The target is caffeoyl-CoA O-methyltransferase.

Target sequence: MKDNSIPLYTSPQLGQKVTDYAEQHSTPLPKHISDYHADISANREDSYYMSSVFQSQYNTFLAKSIRATRVLEIGVYVGFSALVWADAVGPSGLVTGLEFEPEYAELSKKAFAANGVDNVEIIVGPASESLPKLNPTEPYDLVFIDADKTGYPGYLKQLLELSEPGNSNRILRPGALIVSDNVLRRGLVADDKALGDDELKGDQLKNVLAVRQFNDLALQSPRLETFLLPLWDGVNVSRLLD

Starting minibinder sequence: MKTRDEIIKDFERALQAADDDRDARVAAGVSPGEAMKVYQERTRKANRDFDRAFKELEEYNRRR

Predicted starting complex, target first:
Amino acid sequence: MKDNSIPLYTSPQLGQKVTDYAEQHSTPLPKHISDYHADISANREDSYYMSSVFQSQYNTFLAKSIRATRVLEIGVYVGFSALVWADAVGPSGLVTGLEFEPEYAELSKKAFAANGVDNVEIIVGPASESLPKLNPTEPYDLVFIDADKTGYPGYLKQLLELSEPGNSNRILRPGALIVSDNVLRRGLVADDKALGDDELKGDQLKNVLAVRQFNDLALQSPRLETFLLPLWDGVNVSRLLD
Amino acid sequence: MKTRDEIIKDFERALQAADDDRDARVAAGVSPGEAMKVYQERTRKANRDFDRAFKELEEYNRRR
Repeated sequence: MKDNSIPLYTSPQLGQKVTDYAEQHSTPLPKHISDYHADISANREDSYYMSSVFQSQYNTFLAKSIRATRVLEIGVYVGFSALVWADAVGPSGLVTGLEFEPEYAELSKKAFAANGVDNVEIIVGPASESLPKLNPTEPYDLVFIDADKTGYPGYLKQLLELSEPGNSNRILRPGALIVSDNVLRRGLVADDKALGDDELKGDQLKNVLAVRQFNDLALQSPRLETFLLPLWDGVNVSRLLD
Repeated sequence: MKTRDEIIKDFERALQAADDDRDARVAAGVSPGEAMKVYQERTRKANRDFDRAFKELEEYNRRR
């Protein structure tokens, strides 16, 4: 049995080689999606909001392994992850994106049109206001949370409440996944003093504390079965049991 | 003036209290929408209180 107190790899350089090897041995994203990621990365200073290509290969695998046909995304940005979900659910599936910024929503719609993607809809506005208005004809199989970090606990509470057993308009089906991105905040969720008190700014600290509460709520909920994947910036994968 | 640890503890307690209050209201039969509005108001207040306290701490530390 391996001792978990020892670092997984003996150097950052070896860790990078392992990551590259794993990405190269995962089913690649369709070319138009990886090309879009490269385009945004080369041309936007805020491109650090995007998930990596490697994480998106995992997201596709996860969605397909549960045969997801309807995905809800909280936080769309410029639509890279929405393209990933749209591919994963297939042309007969649906992706619904909740995006606060109208400008991001417009960029995303242009990207969908340019790539021939017509199964993504975007609702502009605060996700906390959009969620109770969704009233879908069929529940979603997976929700991806990648938005304002201080909103994560509230989004979880709303998702669970709007998915109560017996609710004919429930937004998440029994067995649906709640997949939440950036839940380790470069490890600071586990140790908010790892960089020293002077290095962590107030806004960053609020993000760390809110995500910590989110992880606690997800684990403590009797309606969820949860695994926190310590890859990338942390992925909380929760399965709705009822 | 609060210390950094006190600011963190107060914020975490305020968020937990907002969560507990929402759960109690729903259990008592308050509509989920009304309970959520109260939860959001309380979490917004917790955020403002954090920002104020942290700004005061930063100003204090600059003067020292």

Every structure and binding effect below is a computed prediction, not a measurement.

## Mutant 1

Can I make the binder swaps D19Q, M36S and D51T without losing predicted binding?

Result: No, predicted binding drops sharply. In the starting design, D19 forms a salt bridge with target K157, M36 rests against target Q158, and D51 pairs with target K206. The mutant cannot be placed reliably, so its contacts are unknown. Neutral glutamine and threonine cannot replace those charge pairs, and serine is much shorter than methionine, so any of the swaps could contribute. The starting design remains the parent sequence, the best so far, on which the next mutant is built.

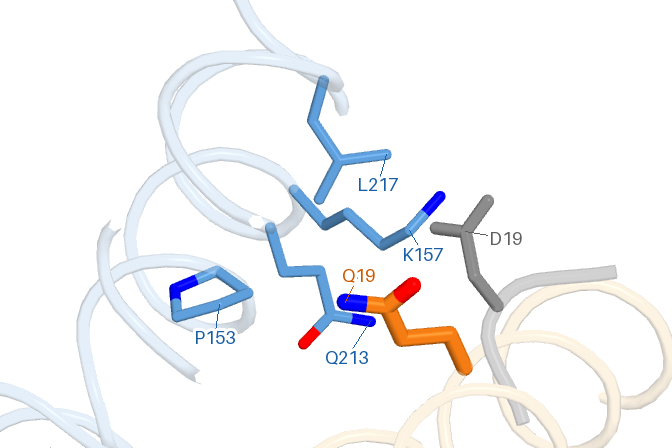
D19Q near target P153, K157, Q213 and L217, with the old side chain gray, the new one orange and target residues blue. These views use one predicted model apiece and draw its polar contacts as dashes; the description keeps to bonds found in a majority of the models.

## Mutant 2

Which verdict describes the predicted binding consequence of P32K, Q40N and F54V?

Result: Decline. All three sit on the binder's second helix. In the parent sequence, P32 lies against target E161, Q40 grazes target S128, and F54 covers target G202. Glycine leaves the target's backbone exposed, and valine may be too short to cover it as a ring does. This is only an inference, since the swaps come together and the mutant's position on the target is uncertain. None is kept.

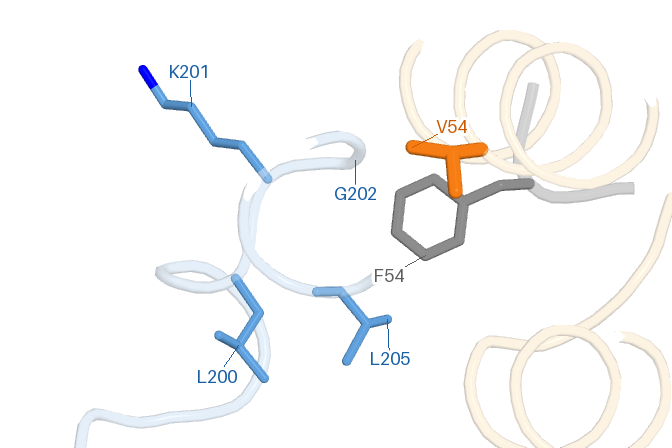
F54V beside target L200, K201, G202 and L205.

## Mutant 3

Is the combination R4N, I8E and R22Q positive, negative or null for predicted affinity?

Result: Null, most likely. On the first helix, R4 hydrogen-bonds to the backbone of target D192 and pairs with target D197, whereas N4 holds no lasting contact. I8 lies against target L205 and L209, while E8 keeps only the latter and brings a negative charge near target D192. Q22 trades the arginine's salt bridge with target E161 for a hydrogen bond to target K157.

Elsewhere, binder D23 loses its salt bridge to target K157, binder Y39 settles against that lysine, and the backbone of binder G33 hydrogen-bonds to target E161. The gains may offset the losses. The parent sequence stays.

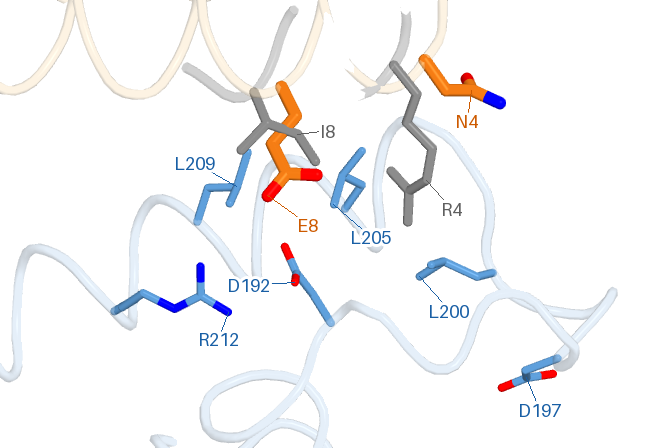
I8E and R4N with target D192, D197, L205 and L209.

## Mutant 4

Can I order D51F and expect to keep binding?

Result: No, binding is predicted to fall steeply. Binder D51 sits close to the like charge of target D203, but it also forms a salt bridge with target K206. Phenylalanine removes the charge behind both effects, and no dependable bound arrangement emerges. This single swap suggests that the attraction to lysine is worth more than relief from the neighboring acid. D51 stays.

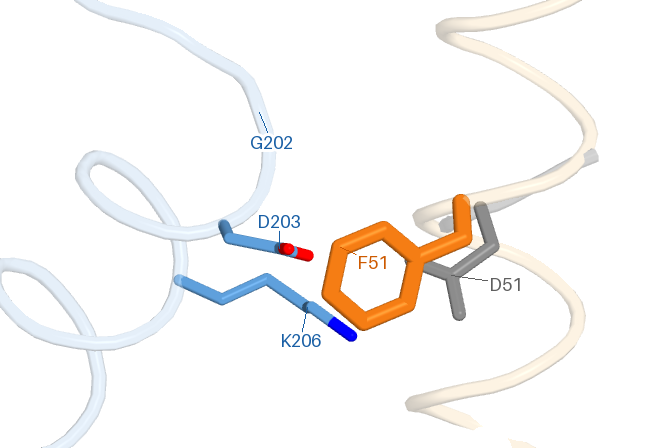
D51F laid onto the parent sequence's pose, with target G202, D203 and K206.

## Mutant 5

What is the predicted effect of M36Q, D51W and F54L on binding?

Result: Decline, and a large one. The original side chains meet target Q158, K206 and G202, respectively, but the new complex is too uncertain to read. Tryptophan, like phenylalanine, puts an uncharged ring where an acid pairs with lysine. That could account for the drop, although the more polar Q36 and smaller L54 may add to it. The swaps are discarded.

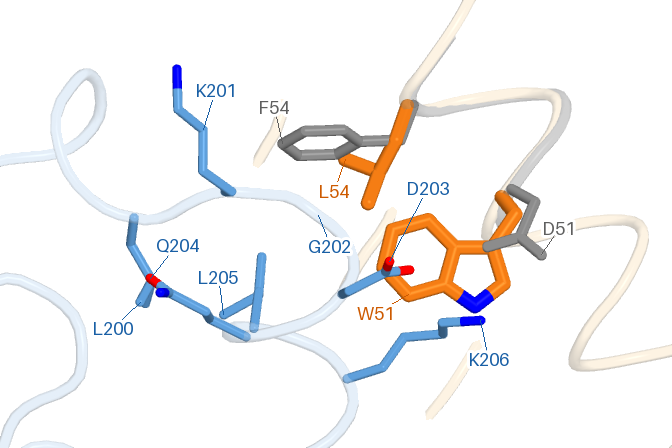
D51W and F54L laid onto the parent sequence's pose, along target residues L200 to K206.

## Mutant 6

How does F11Y rate for predicted affinity: positive, negative or null?

Result: Positive, most likely, and by a wide margin. On the first helix, Y11 lies against target K206 and L209, just as F11 does. The new contacts appear on the second helix, where binder Y39 meets target K157 and binder F54 meets target K201.

Tyrosine keeps a ring suited to leucine and to the nonpolar stem of lysine, and its hydroxyl may subtly change how the binder sits. No hydrogen bond from that hydroxyl to the target appears, so the contacts do not fully explain the gain. F11Y joins the parent sequence.

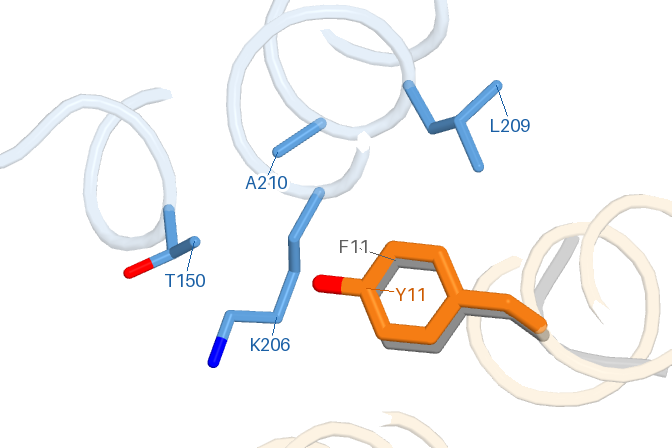
F11Y among target T150, K206, L209 and A210.

## Mutant 7

Can I introduce D51P without worrying about predicted binding?

Result: No, a severe loss is predicted. Proline cannot take over the aspartate's salt bridge with target K206. It also lacks the backbone amide hydrogen that a helix relies on, so it may distort the second helix. Without a trustworthy placement of the mutant, these effects cannot be separated. The parent sequence is unchanged.

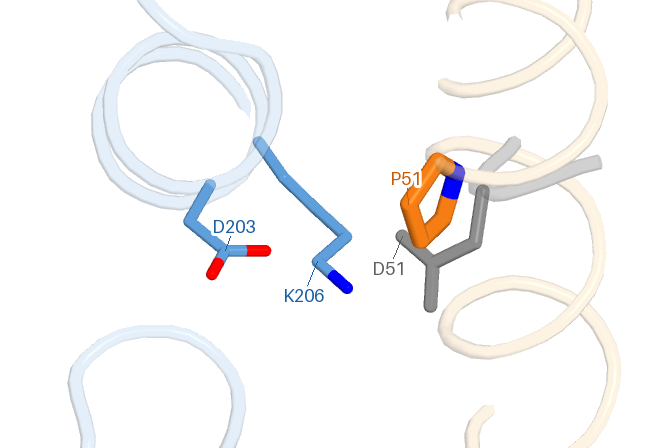
D51P laid onto the parent sequence's pose, near target D203 and K206.

## Mutant 8

What verdict sums up the modelled binding consequence of D51R?

Result: Decline, and a steep one. Arginine could in principle pair with target D203, but it would also put a positive charge beside target K206, the aspartate's partner. The mutant finds no convincing fit, which is consistent with the lysine being the more important neighbor. The swap is dropped.

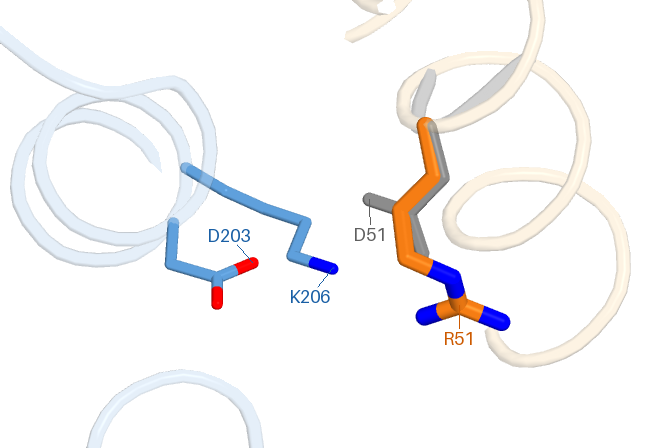
D51R overlaid on the parent sequence's pose, with target D203 and K206.

## Mutant 9

Is D51L positive, negative or null for computed affinity?

Result: Negative, most likely, and strongly so. Leucine suits a helix and carries no charge to repel target K206, yet the binder's placement again becomes unreliable. Aromatic, helix-breaking, basic and aliphatic replacements all fare badly here, and the simplest shared explanation is the missing salt bridge. The parent sequence keeps D51.

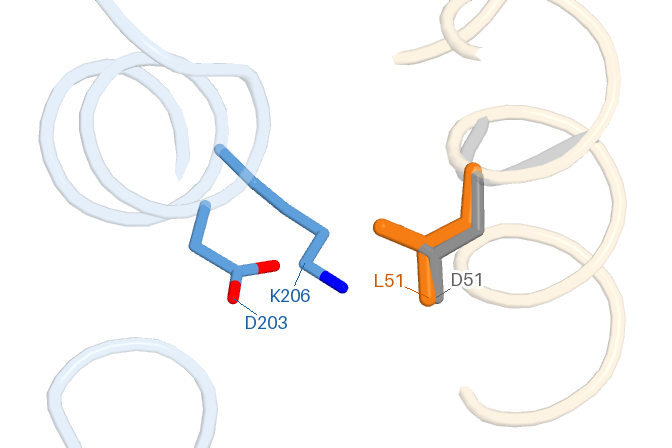
D51L laid onto the parent sequence's pose, beside target D203 and K206.

## Mutant 10

Can I order R13A, R22F and F54Y together without giving up predicted binding?

Result: Yes, binding is predicted to improve. Binder position 13 has no persistent target contact before or after. R22 pairs with target E161 but lies against the like-charged target K157. F22 rests on both, presumably using their nonpolar stems without the repulsion.

At position 54, tyrosine keeps the ring's contacts with target G202 and L205, gives up target K201, and adds a hydrogen bond to the backbone of target L200. Binder R4 also loses its close packing with target D197. Either aromatic swap could plausibly help, but no swap is tested alone. All three enter the parent sequence.

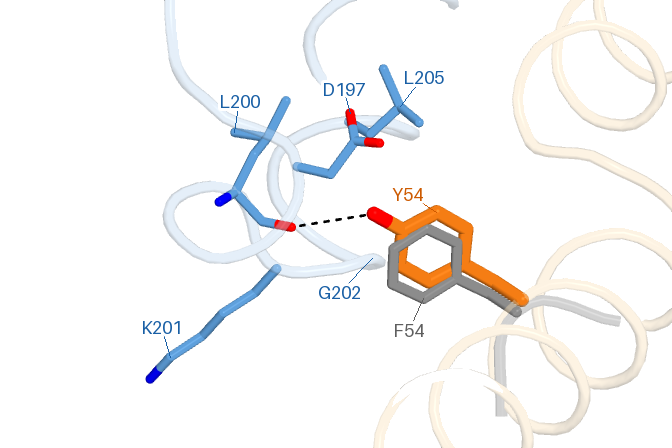
F54Y with target D197, L200, K201, G202 and L205.

## Mutant 11

Which verdict captures the expected binding effect of L15T, D19Y and Y39K?

Result: Decline, by a large margin. T15 hydrogen-bonds to target Q213, which leucine simply leans on. Y19 spreads across target P153, K157, Q213 and L217 but gives up the aspartate's salt bridge to that lysine. Binder Y39 covers target G154 and K157, whereas K39 only brushes the glycine.

Binder Q40 gains a hydrogen bond to target S128, while binder F22 and N47 lose touch with target E161 and K206, respectively. Removing an acid and adding a base around target K157 may outweigh the new contacts, though no single swap can be blamed. None is carried forward.

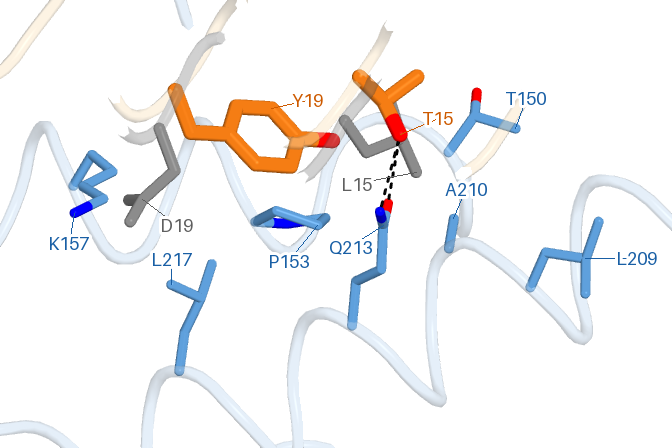
D19Y and L15T near target P153, K157, Q213 and L217.

## Mutant 12

Do Y11F, L15I and F50P together rate as positive, negative or null for predicted affinity?

Result: Negative, most likely, and heavily so. In the parent sequence, Y11 meets target K206 and L209, L15 meets target Q213, and F50 spans target G202, L205 and K206. The mutant yields no reliable complex to compare. Y11F undoes an earlier gain, L15I adds branching next to the backbone, and F50P replaces a broad ring with a likely helix kink. Each may contribute, and the parent sequence stands.

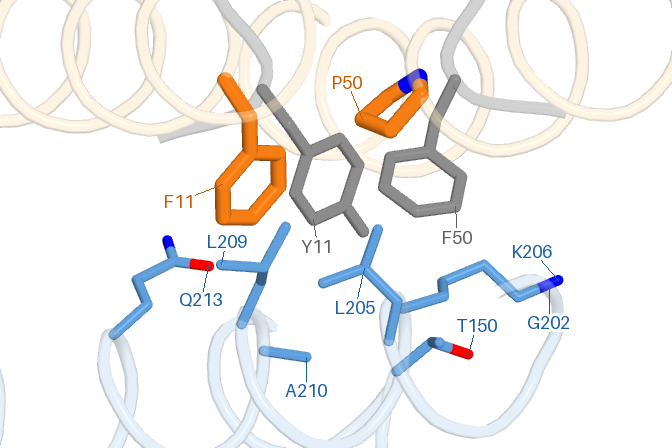
Y11F and F50P with target G202, L205, K206 and L209.

## Mutant 13

Can I make R42K without a predicted loss of binding?

Result: Yes, binding is expected to hold about steady. Neither arginine nor lysine at this second-helix position makes a sustained contact with the target, and the positive charge is preserved, so the interface probably feels little difference. With no clear gain, the parent sequence retains R42.

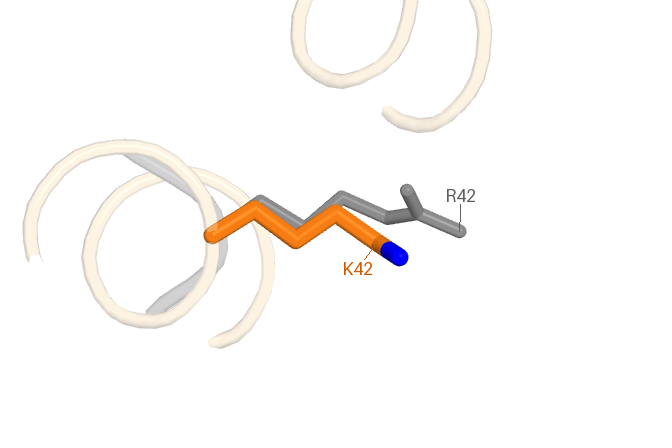
R42K, with no target residue close enough to be drawn.

## Mutant 14

What is the predicted binding consequence of F22P, F50L and D51N?

Result: Decline, and a sharp one. The swaps remove the ring lying on target K157 and E161, shrink the side chain covering target G202, L205 and K206, and neutralize the acid paired with target K206. Proline may also bend the first helix. The new contacts cannot be determined, and with so much changed, this mutant does not show whether asparagine alone could stand in for aspartate. The swaps are set aside.

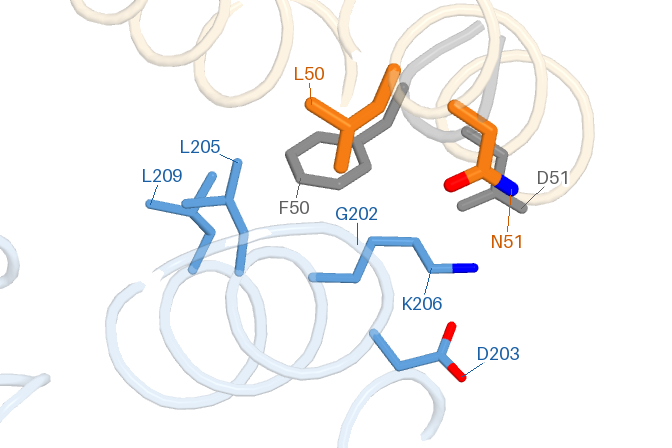
F50L and D51N near target G202, D203, L205 and K206.

## Mutant 15

Is F50L alone positive, negative or null for modelled affinity?

Result: Negative, most likely. Leucine still touches target K206 but no longer reaches target G202 or L205, and binder Y54 also slips off that glycine. Binder R4, Q40 and Y54 pick up contacts with target D197, S128 and K201, respectively, without making up the loss. Hydrophobicity alone seems insufficient here: the breadth of the ring probably matters. F50 stays.

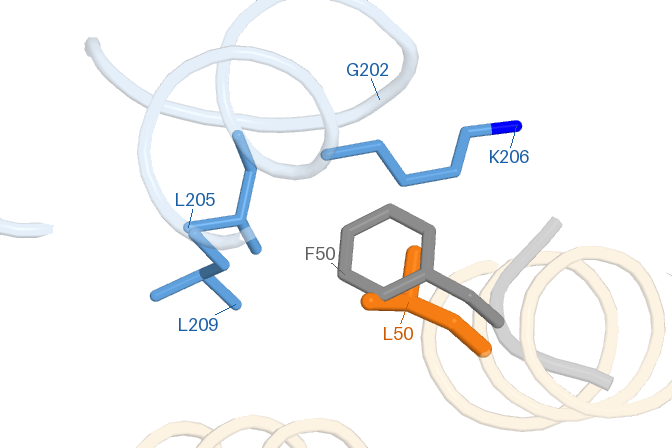
F50L beside target G202, L205, K206 and L209.

## Mutant 16

Can I order D5E, Y11F and F50L and expect binding to be preserved?

Result: No, predicted binding falls a long way. D5 forms a salt bridge with target K193, but the longer E5 finds no stable partner despite having the same charge. F11 keeps the tyrosine's contacts with target K206 and L209. L50 again reaches only target K206, and binder Y54 again leaves target G202.

Binder Q40 gains a hydrogen bond to target S128, while target K201 gains packing from binder Y54 and a salt bridge from binder E58. The loss exceeds that of F50L alone, which fits the earlier benefit of tyrosine at position 11, though D5E may share responsibility. The parent sequence is retained.

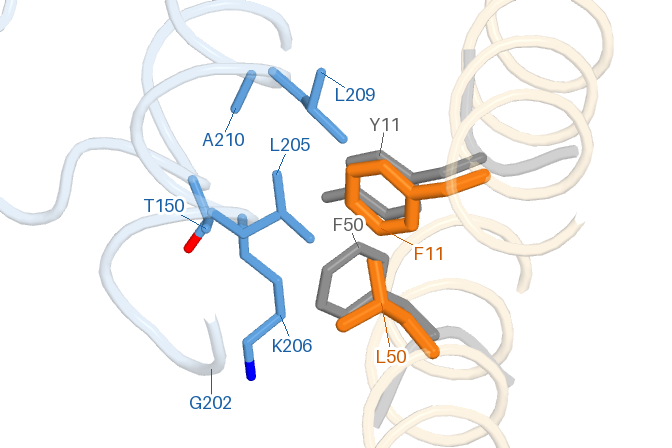
F50L and Y11F with target G202, L205, K206 and L209.

## What the target wants

The best design is mutant 10, which carries F11Y, R13A, R22F and F54Y. It is predicted to bind far better than the starting design, and its interface is modelled with confidence.

Final sequence: MKTRDEIIKDYEAALQAADDDFDARVAAGVSPGEAMKVYQERTRKANRDFDRAYKELEEYNRRR

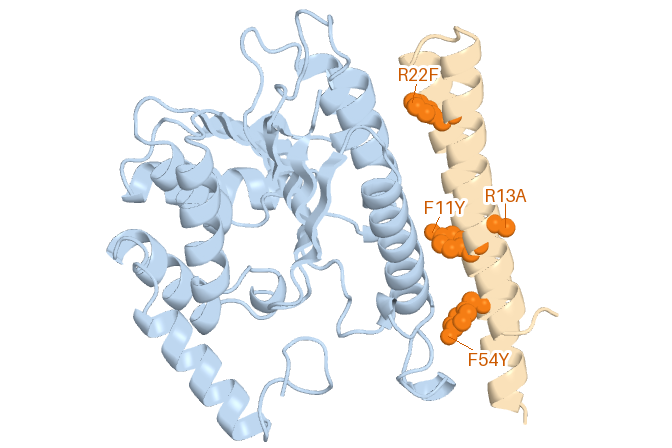
The whole final complex, with the target pale blue, the binder pale orange and the side chains changed by F11Y, R13A, R22F and F54Y as orange spheres.

The predictions favor aromatic side chains against the target helix bearing G202, L205, K206 and L209, together with an acid for its lysine. The firmest evidence comes from single swaps in the binder: tyrosine over phenylalanine at 11, phenylalanine over leucine at 50, and aspartate over every replacement tried at 51.

Grouped swaps give more tentative support to binder Y54, which hydrogen-bonds to the target's backbone, and to surrounding target K157 with the binder's F22 and Y39 rings and its acidic D19. Binder D5, L15 and M36 also make contacts, but their separate value is untested. Positions 4, 8 and 22 tolerate one joint change, and positions 13 and 42 make no steady contact with the target.

The predictions argue against removing the acid at 51, shrinking the ring at 50, or putting proline at contact positions in the helices. Extra hydrogen bonds and salt bridges elsewhere do not make up for the smaller side chain at 50 in the mutants modelled here.